Designing a minibinder against a phage tail assembly chaperone

The target is the bacterial entry named phage tail assembly chaperone protein, E, or 41 or 14, possibly a single domain of it.

Target sequence: MAYQIEVKQIKPFPVAEFEVTVSGKTQTTHIVSLEESYFKKLTEGRITAEKLVYLSFEFLLDREPNTSILKRFNLREINHYFPEYENEIVTMF

Starting binder: NHLMTPEEKSALAQEIKDAAKAEDAEALEEFIARLQELMEEAEEAMAELAEIIAGADDEYRDYYEQQSNRYRWQYHFLEYYLNYAQRKLREL

A model of the two together, with the target as the first chain:
């Protein structure tokens, strides 16, 4: 299933928020919060916050349909549920 | 029916990794049984929520659907460590 992912930042750091629209069989919209400390820890400045959120949705969509992704969550929560996330996402930078 | 906190998930994950590092087959077997029990509990919670969602007004349906999605994400966490523990046990 091919998905179209659009990421728009709607609140700035130190707790940024992103509106993510995923278009596939159906369209879903998600609000993702991202703490600046987590962003810097995970990326070490190698990519933008928008790119990190985009890649994170690619990771999630490889594992589940967009209708099963939480409507609102903090990006740090992904690793709580998908323990492989932090190791795999850094290979995608 | 219980959604694990991040702290509870982290502690459980660390205990399982420690058992694998110690090559403790008995501990790994106990964790496998515990993970299977927790997975059954998550499935029961999702089944319960499905009944609530079927009867819910539109106003409350989203809330219960998001709760069900959290249990499904928890199920993934539990399944990940079940597969991990089973693999480590086979490698002993």
């Amino acid at each position: 299933m091919a998905y179209q992912i659009e990421v728009k930042q709607i609140k700035p750091f130190p707790v940024a928020e992103f509106e993510v629209t995923v278009s596939g069989k159906t369209q879903t919209t998600h609000i993702v919060s991202l703490e600046e400390s987590y962003f810097k820890k995970l990326t070490e400045g190698r990519i933008t916050a928008e790119k990190l959120v985009y890649l994170s949705f690619e990771f999630l969509l490889d594992r589940e349909p967009n209708t099963s992704i939480l409507k609102r969550f903090n990006l740090r929560e992904i690793n709580h549920y998908f323990p492989e996330y932090e190791n795999e996402i850094v290979t995608m930078f | 029916n219980h959604l694990m906190t991040p702290e509870e998930k982290s502690a459980l994950a660390q205990e399982i990794k420690d058992a694998a590092k110690a090559e403790d087959a008995e501990a790994l077997e106990e964790f496998i049984a515990r993970l299977q029990e927790l997975m059954e509990e998550a499935e029961e919670a999702m089944a319960e929520l499905a009944e609530i969602i079927a009867g819910a007004d539109d106003e409350y349906r989203d809330y219960y659907e998001q709760q069900s999605n959290r249990y499904r994400w928890q199920y993934h966490f539990l399944e990940y460590y079940l597969n991990y523990a089973q693999r480590k046990l086979r490698e002993l």

All structures and binding effects here are computational predictions, with no experimental measurements behind them.

What happens when the first round changes the binder's glutamine 74 to lysine and histidine 76 to tyrosine? Predicted affinity is much lower than for the starting design. Gln74 only grazes target Tyr81, while His76 rests against target Phe82. The variant has no reliable modelled pose, and the two mutations' effects cannot be separated.

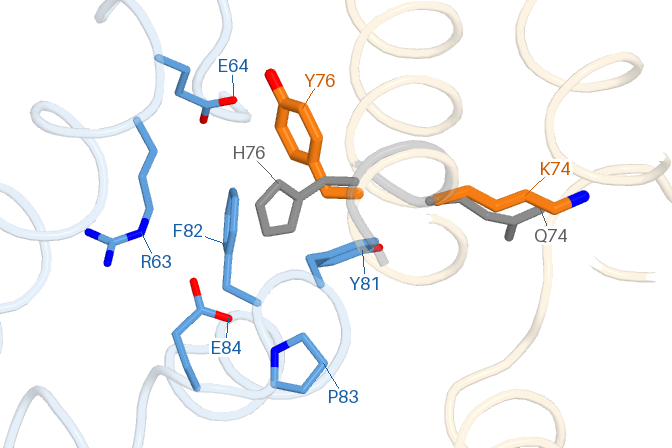
Binder glutamine 74 to lysine and histidine 76 to tyrosine near target Tyr81 and Phe82, with old side chains gray, new ones orange and target residues blue. Each close-up shows one of several predicted models, with close polar atoms joined by dashes; the description keeps to bonds found in a majority of the models.

How does changing the binder's asparagine 69 to aspartate fare? It is expected to hurt. Asn69, on the third helix, lies against Ser68 in a target loop. Aspartate is similar in size but charged, and may be costly to shield from water there, though its pose is too uncertain to tell.

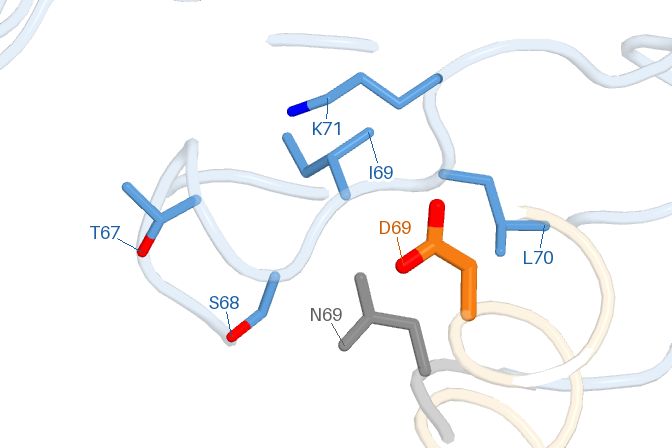
Binder asparagine 69 to aspartate, beside target Ser68, Ile69 and Leu70.

What about the binder's arginine 72 to histidine? This brings a predicted gain and becomes the current lead. Arg72 leans on target Ser68, whereas His72 forms a hydrogen bond with target Glu64. Giving that acidic loop residue a polar partner at this position plausibly explains the gain.

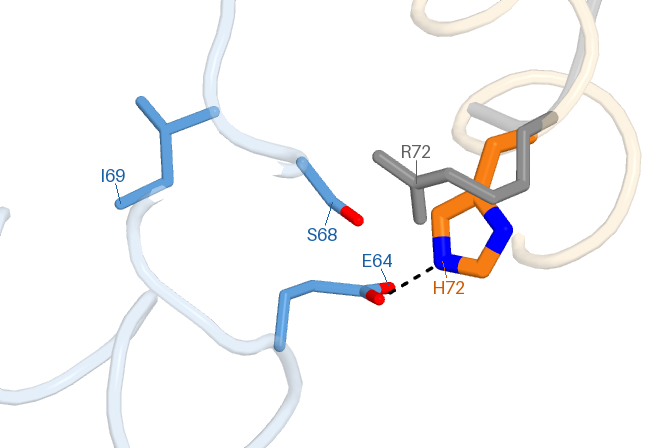
Binder arginine 72 to histidine, with target Glu64 and Ser68.

With His72 in place, what does changing the binder's arginine 70 to tyrosine do? The variant badly underperforms the current lead in silico. Arg70 lies against target Leu70, forms a salt bridge with target Glu77 and hydrogen bonds to target Tyr81. Tyrosine cannot supply the positive charge, which may be why no dependable pose emerges.

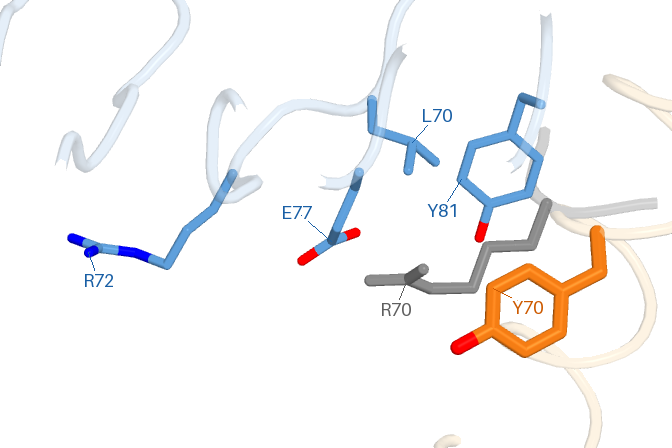
Binder arginine 70 to tyrosine, near target Leu70, Glu77 and Tyr81.

What follows from the binder's tryptophan 73 to isoleucine? A large predicted loss. Trp73 nestles among the target's Leu60, Ile69, Leu70, Phe73, Tyr81 and Phe82, and hydrogen bonds to the backbone of target Ser68. Isoleucine is probably too small for this hydrophobic pocket, and its side chain cannot donate that bond. Its placement is unresolved.

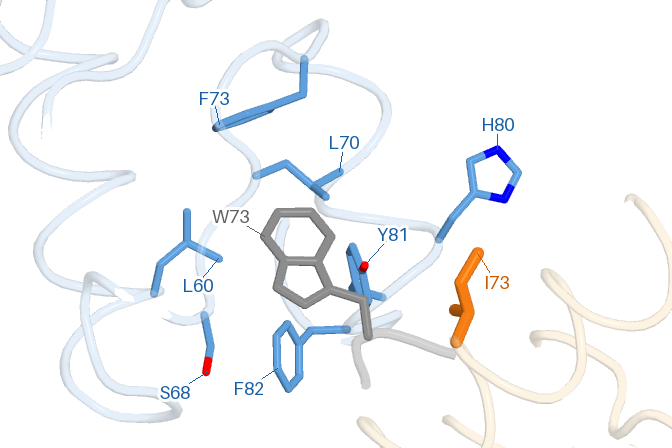
Binder tryptophan 73 to isoleucine, among target Leu60, Leu70, Phe73, Tyr81 and Phe82.

How does the binder respond to changing arginine 70 to methionine? Predicted affinity falls sharply, and the modelled complex is uncertain. Methionine resembles arginine's long, flexible stem but lacks its charged tip. This suggests that reaching target Leu70 is insufficient without the bonds to target Glu77 and Tyr81.

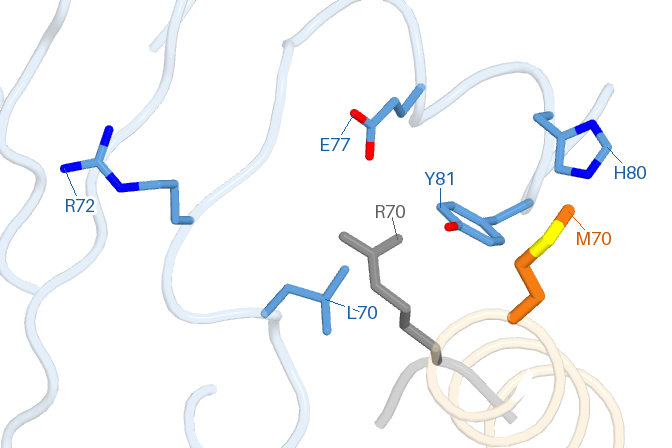
Binder arginine 70 to methionine, near target Leu70, Glu77 and Tyr81.

What if the binder's asparagine 69 goes to histidine and tryptophan 73 to tyrosine? Together they are expected to hurt greatly. In the current lead, Asn69 touches target Ser68 and hydrogen bonds to the backbone of target Thr67, while Trp73 fills the pocket. Histidine could disturb the loop contact, and tyrosine offers a smaller ring, but neither mutation is isolated and no trustworthy pose results.

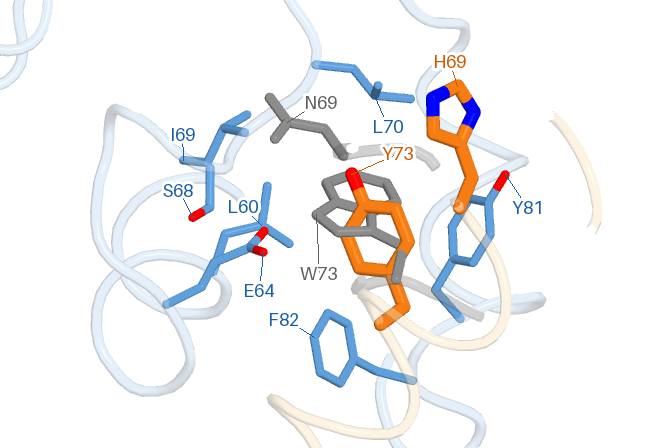
Binder asparagine 69 to histidine and tryptophan 73 to tyrosine, with target Ser68, Leu70 and Phe82.

Where does changing the binder's histidine 76 to arginine lead? To a much lower predicted affinity. His76 now both contacts target Phe82 and hydrogen bonds to target Glu84. Arginine could in principle pair with that glutamate, but a compact ring may fit the spot better. No reliable pose is available to check this.

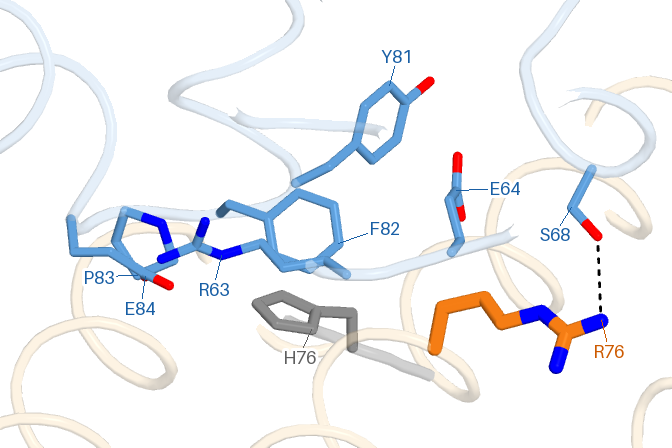
Binder histidine 76 to arginine, near target Phe82 and Glu84.

How about the binder's arginine 70 to isoleucine? It trails the current lead by a wide margin in silico, with no settled pose. Short, branched and nonpolar, isoleucine can replace neither the salt bridge to target Glu77 nor the hydrogen bond to target Tyr81.

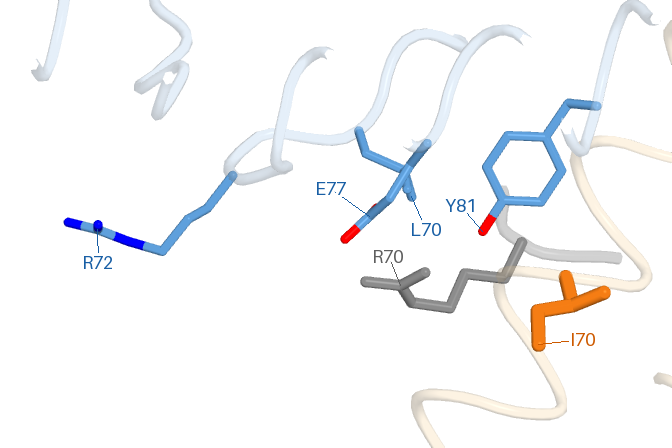
Binder arginine 70 to isoleucine, with target Leu70, Glu77 and Tyr81.

What comes of changing lysine 9 to alanine, on the binder's first helix? The predicted loss is large. Lys9 lies along target His80 and Tyr81, presumably covering their rings with its long side chain. Alanine's methyl group would leave that area exposed, although the variant cannot be placed with confidence.

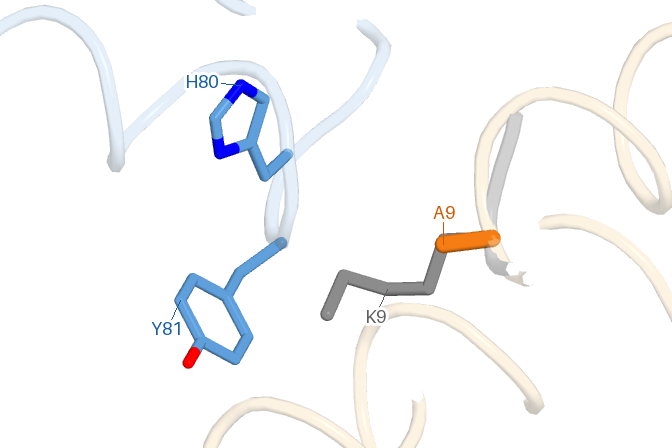
Binder lysine 9 to alanine, overlaid on the earlier design's pose beside target His80 and Tyr81.

What does pairing the binder's asparagine 69 to histidine with arginine 70 to tyrosine give? Far weaker predicted binding and an uncertain pose. The pair replaces both the partner of target Thr67 and the partner of target Glu77. Tyr70 alone already carries a heavy predicted penalty, so this round says little about His69.

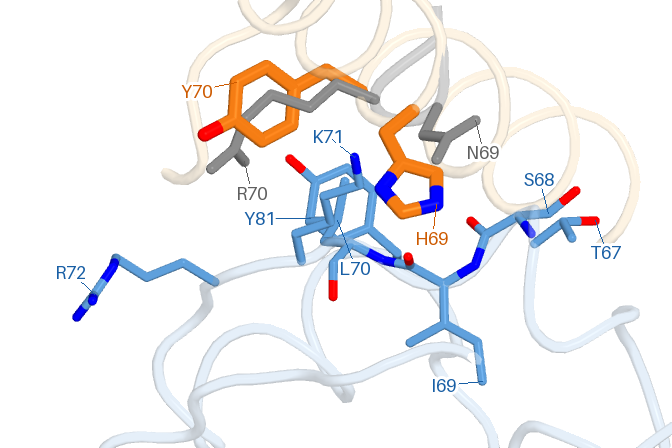
Binder asparagine 69 to histidine and arginine 70 to tyrosine, overlaid on the earlier design's pose near target Thr67, Ser68, Leu70 and Tyr81.

And the binder's arginine 70 to phenylalanine? This is expected to hurt severely. The ring offers nonpolar surface to target Leu70 but no charge for target Glu77, and no credible pose is found. Aromatic and aliphatic replacements fare alike, pointing to arginine's charged, hydrogen-bonding tip as the missing feature.

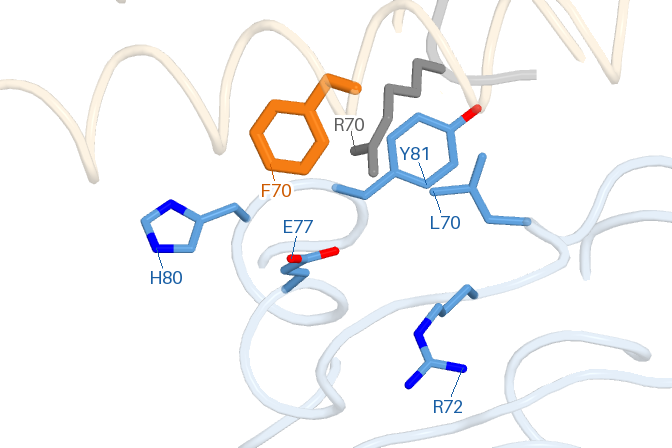
Binder arginine 70 to phenylalanine, near target Leu70, Glu77 and Tyr81.

What is the effect of the binder's tryptophan 73 to phenylalanine with glutamine 74 to glutamate? The pair underperforms heavily in silico and leaves the pose in doubt. Phenylalanine is smaller than tryptophan and cannot hydrogen bond to the backbone of target Ser68. Glutamate adds charge where Gln74 just brushes target Tyr81. Either could contribute, though every variant lacking Trp73 shows a large predicted loss.

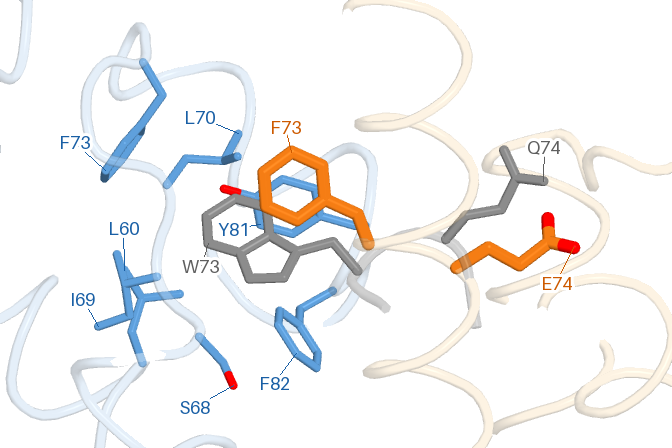
Binder tryptophan 73 to phenylalanine and glutamine 74 to glutamate, with target Ser68, Tyr81 and Phe82.

What does changing the binder's asparagine 69 to isoleucine do? Predicted affinity is much higher, and this becomes the current lead. The hydrogen bond to the backbone of target Thr67 disappears, but contact spreads from target Ser68 to target Ile69 and Leu70. Burying nonpolar surface against this loop appears to be worth more than the lost bond.

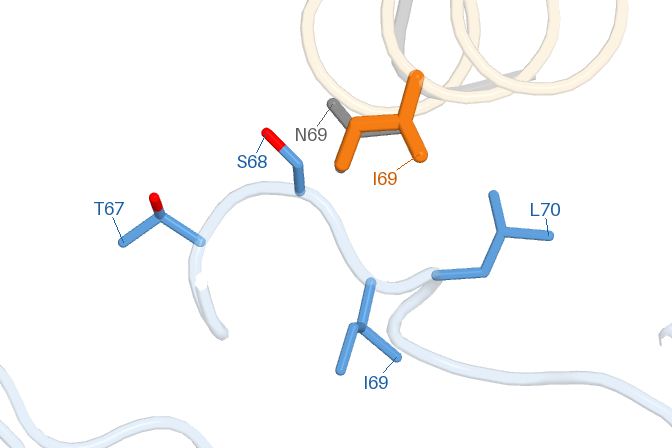
Binder asparagine 69 to isoleucine, beside target Thr67, Ser68, Ile69 and Leu70.

How do the binder's histidine 72 to arginine and asparagine 83 to aspartate fare on that background? They outperform the current lead in silico, and both are carried forward. His72 hydrogen bonds to target Glu64; the restored Arg72 forms a salt bridge with it and lies against both it and target Ser68. The starting arginine lacked that bridge, so its value may depend on its neighbours. Binder position 83 has no persistent target contact before or after, but the gain cannot be assigned to either mutation alone.

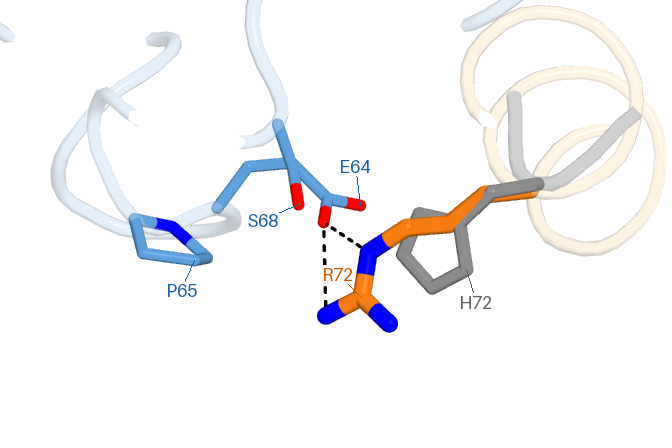
Binder histidine 72 to arginine, with target Glu64, Pro65 and Ser68.

What happens on changing the binder's isoleucine 69 to lysine? There is a large predicted loss. Lysine still touches target Ser68, Ile69 and Leu70, and adds hydrogen bonds to the backbone of target Thr67 and Ile69. However, binder Trp73 loses its hold on target Ser68 and Ile69, gaining a hydrogen bond to target Glu64 and contact with target Phe73 instead. Binder Phe77 also loses contact with target Pro83. Partly burying a charge and unsettling these neighbours may outweigh the new bonds.

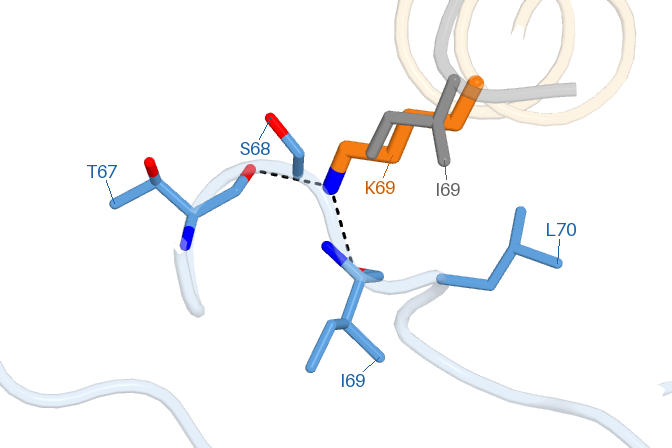
Binder isoleucine 69 to lysine, beside target Thr67, Ser68, Ile69 and Leu70.

What about the binder's glutamine 66 to serine with tyrosine 80 to asparagine? Predicted affinity drops steeply. Gln66 rests on target Lys71 and hydrogen bonds to its backbone, while Tyr80 covers target Pro83 and Glu84. The variant adopts a different pose, with Ser66 hydrogen bonding to target His80, and Asn80 to target Thr67 and Ser68. Shortening side chains at both ends of the contact surface may undermine the original arrangement, but their separate roles are unknown.

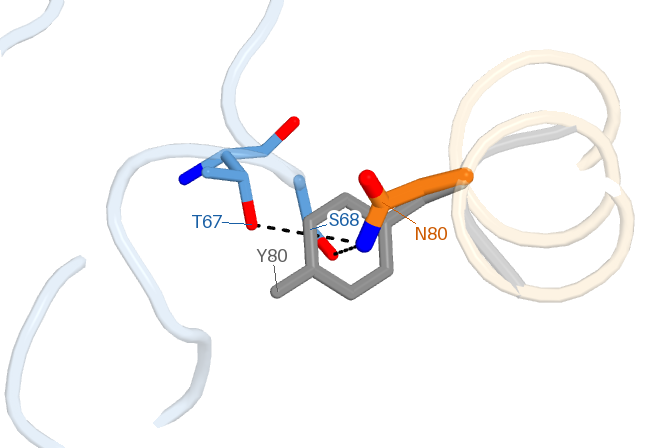
Binder tyrosine 80 to asparagine near target Thr67 and Ser68, with the old binder overlaid on the new pose.

Which design comes out best overall? It carries asparagine 69 to isoleucine and asparagine 83 to aspartate, with position 72 back to arginine. Its predicted affinity is far higher than the starting design's, and its interface is modelled with confidence.

Final binder: NHLMTPEEKSALAQEIKDAAKAEDAEALEEFIARLQELMEEAEEAMAELAEIIAGADDEYRDYYEQQSIRYRWQYHFLEYYLDYAQRKLREL

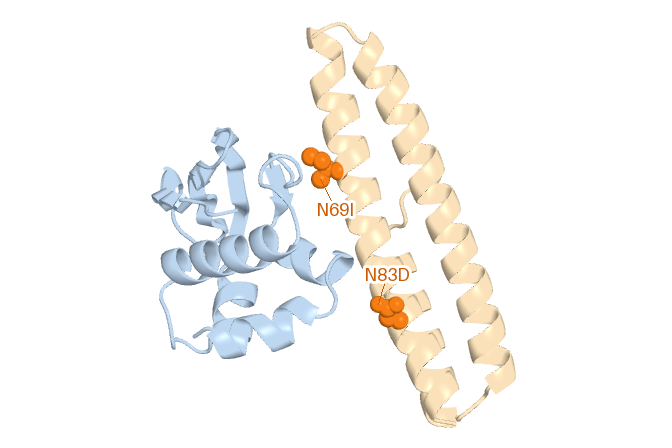
The final complex, with the target pale blue, the binder pale orange and side chains that differ from the start as orange spheres.

What does this target want from a binder? The predictions favor a third helix with Trp73 filling the hydrophobic pocket, Arg70 bonding to target Glu77 and Tyr81, and a nonpolar Ile69 against the loop around target Ser68. Binder position 72 seems best served by a side chain that engages target Glu64. They also favor keeping binder His76 beside target Phe82 and Glu84, and binder Lys9 along target His80 and Tyr81.

Binder Gln66 and Tyr80 appear worth keeping, though they were only changed together. The modelled interface also includes binder Pro6 against target His80, binder Asp62 paired with target Lys71, and binder Phe77 and Tyr81 against target Pro83, none of them tested. The predictions argue against charge at binder position 69, uncharged replacements at 70, smaller side chains at 73, arginine at 76 and alanine at 9.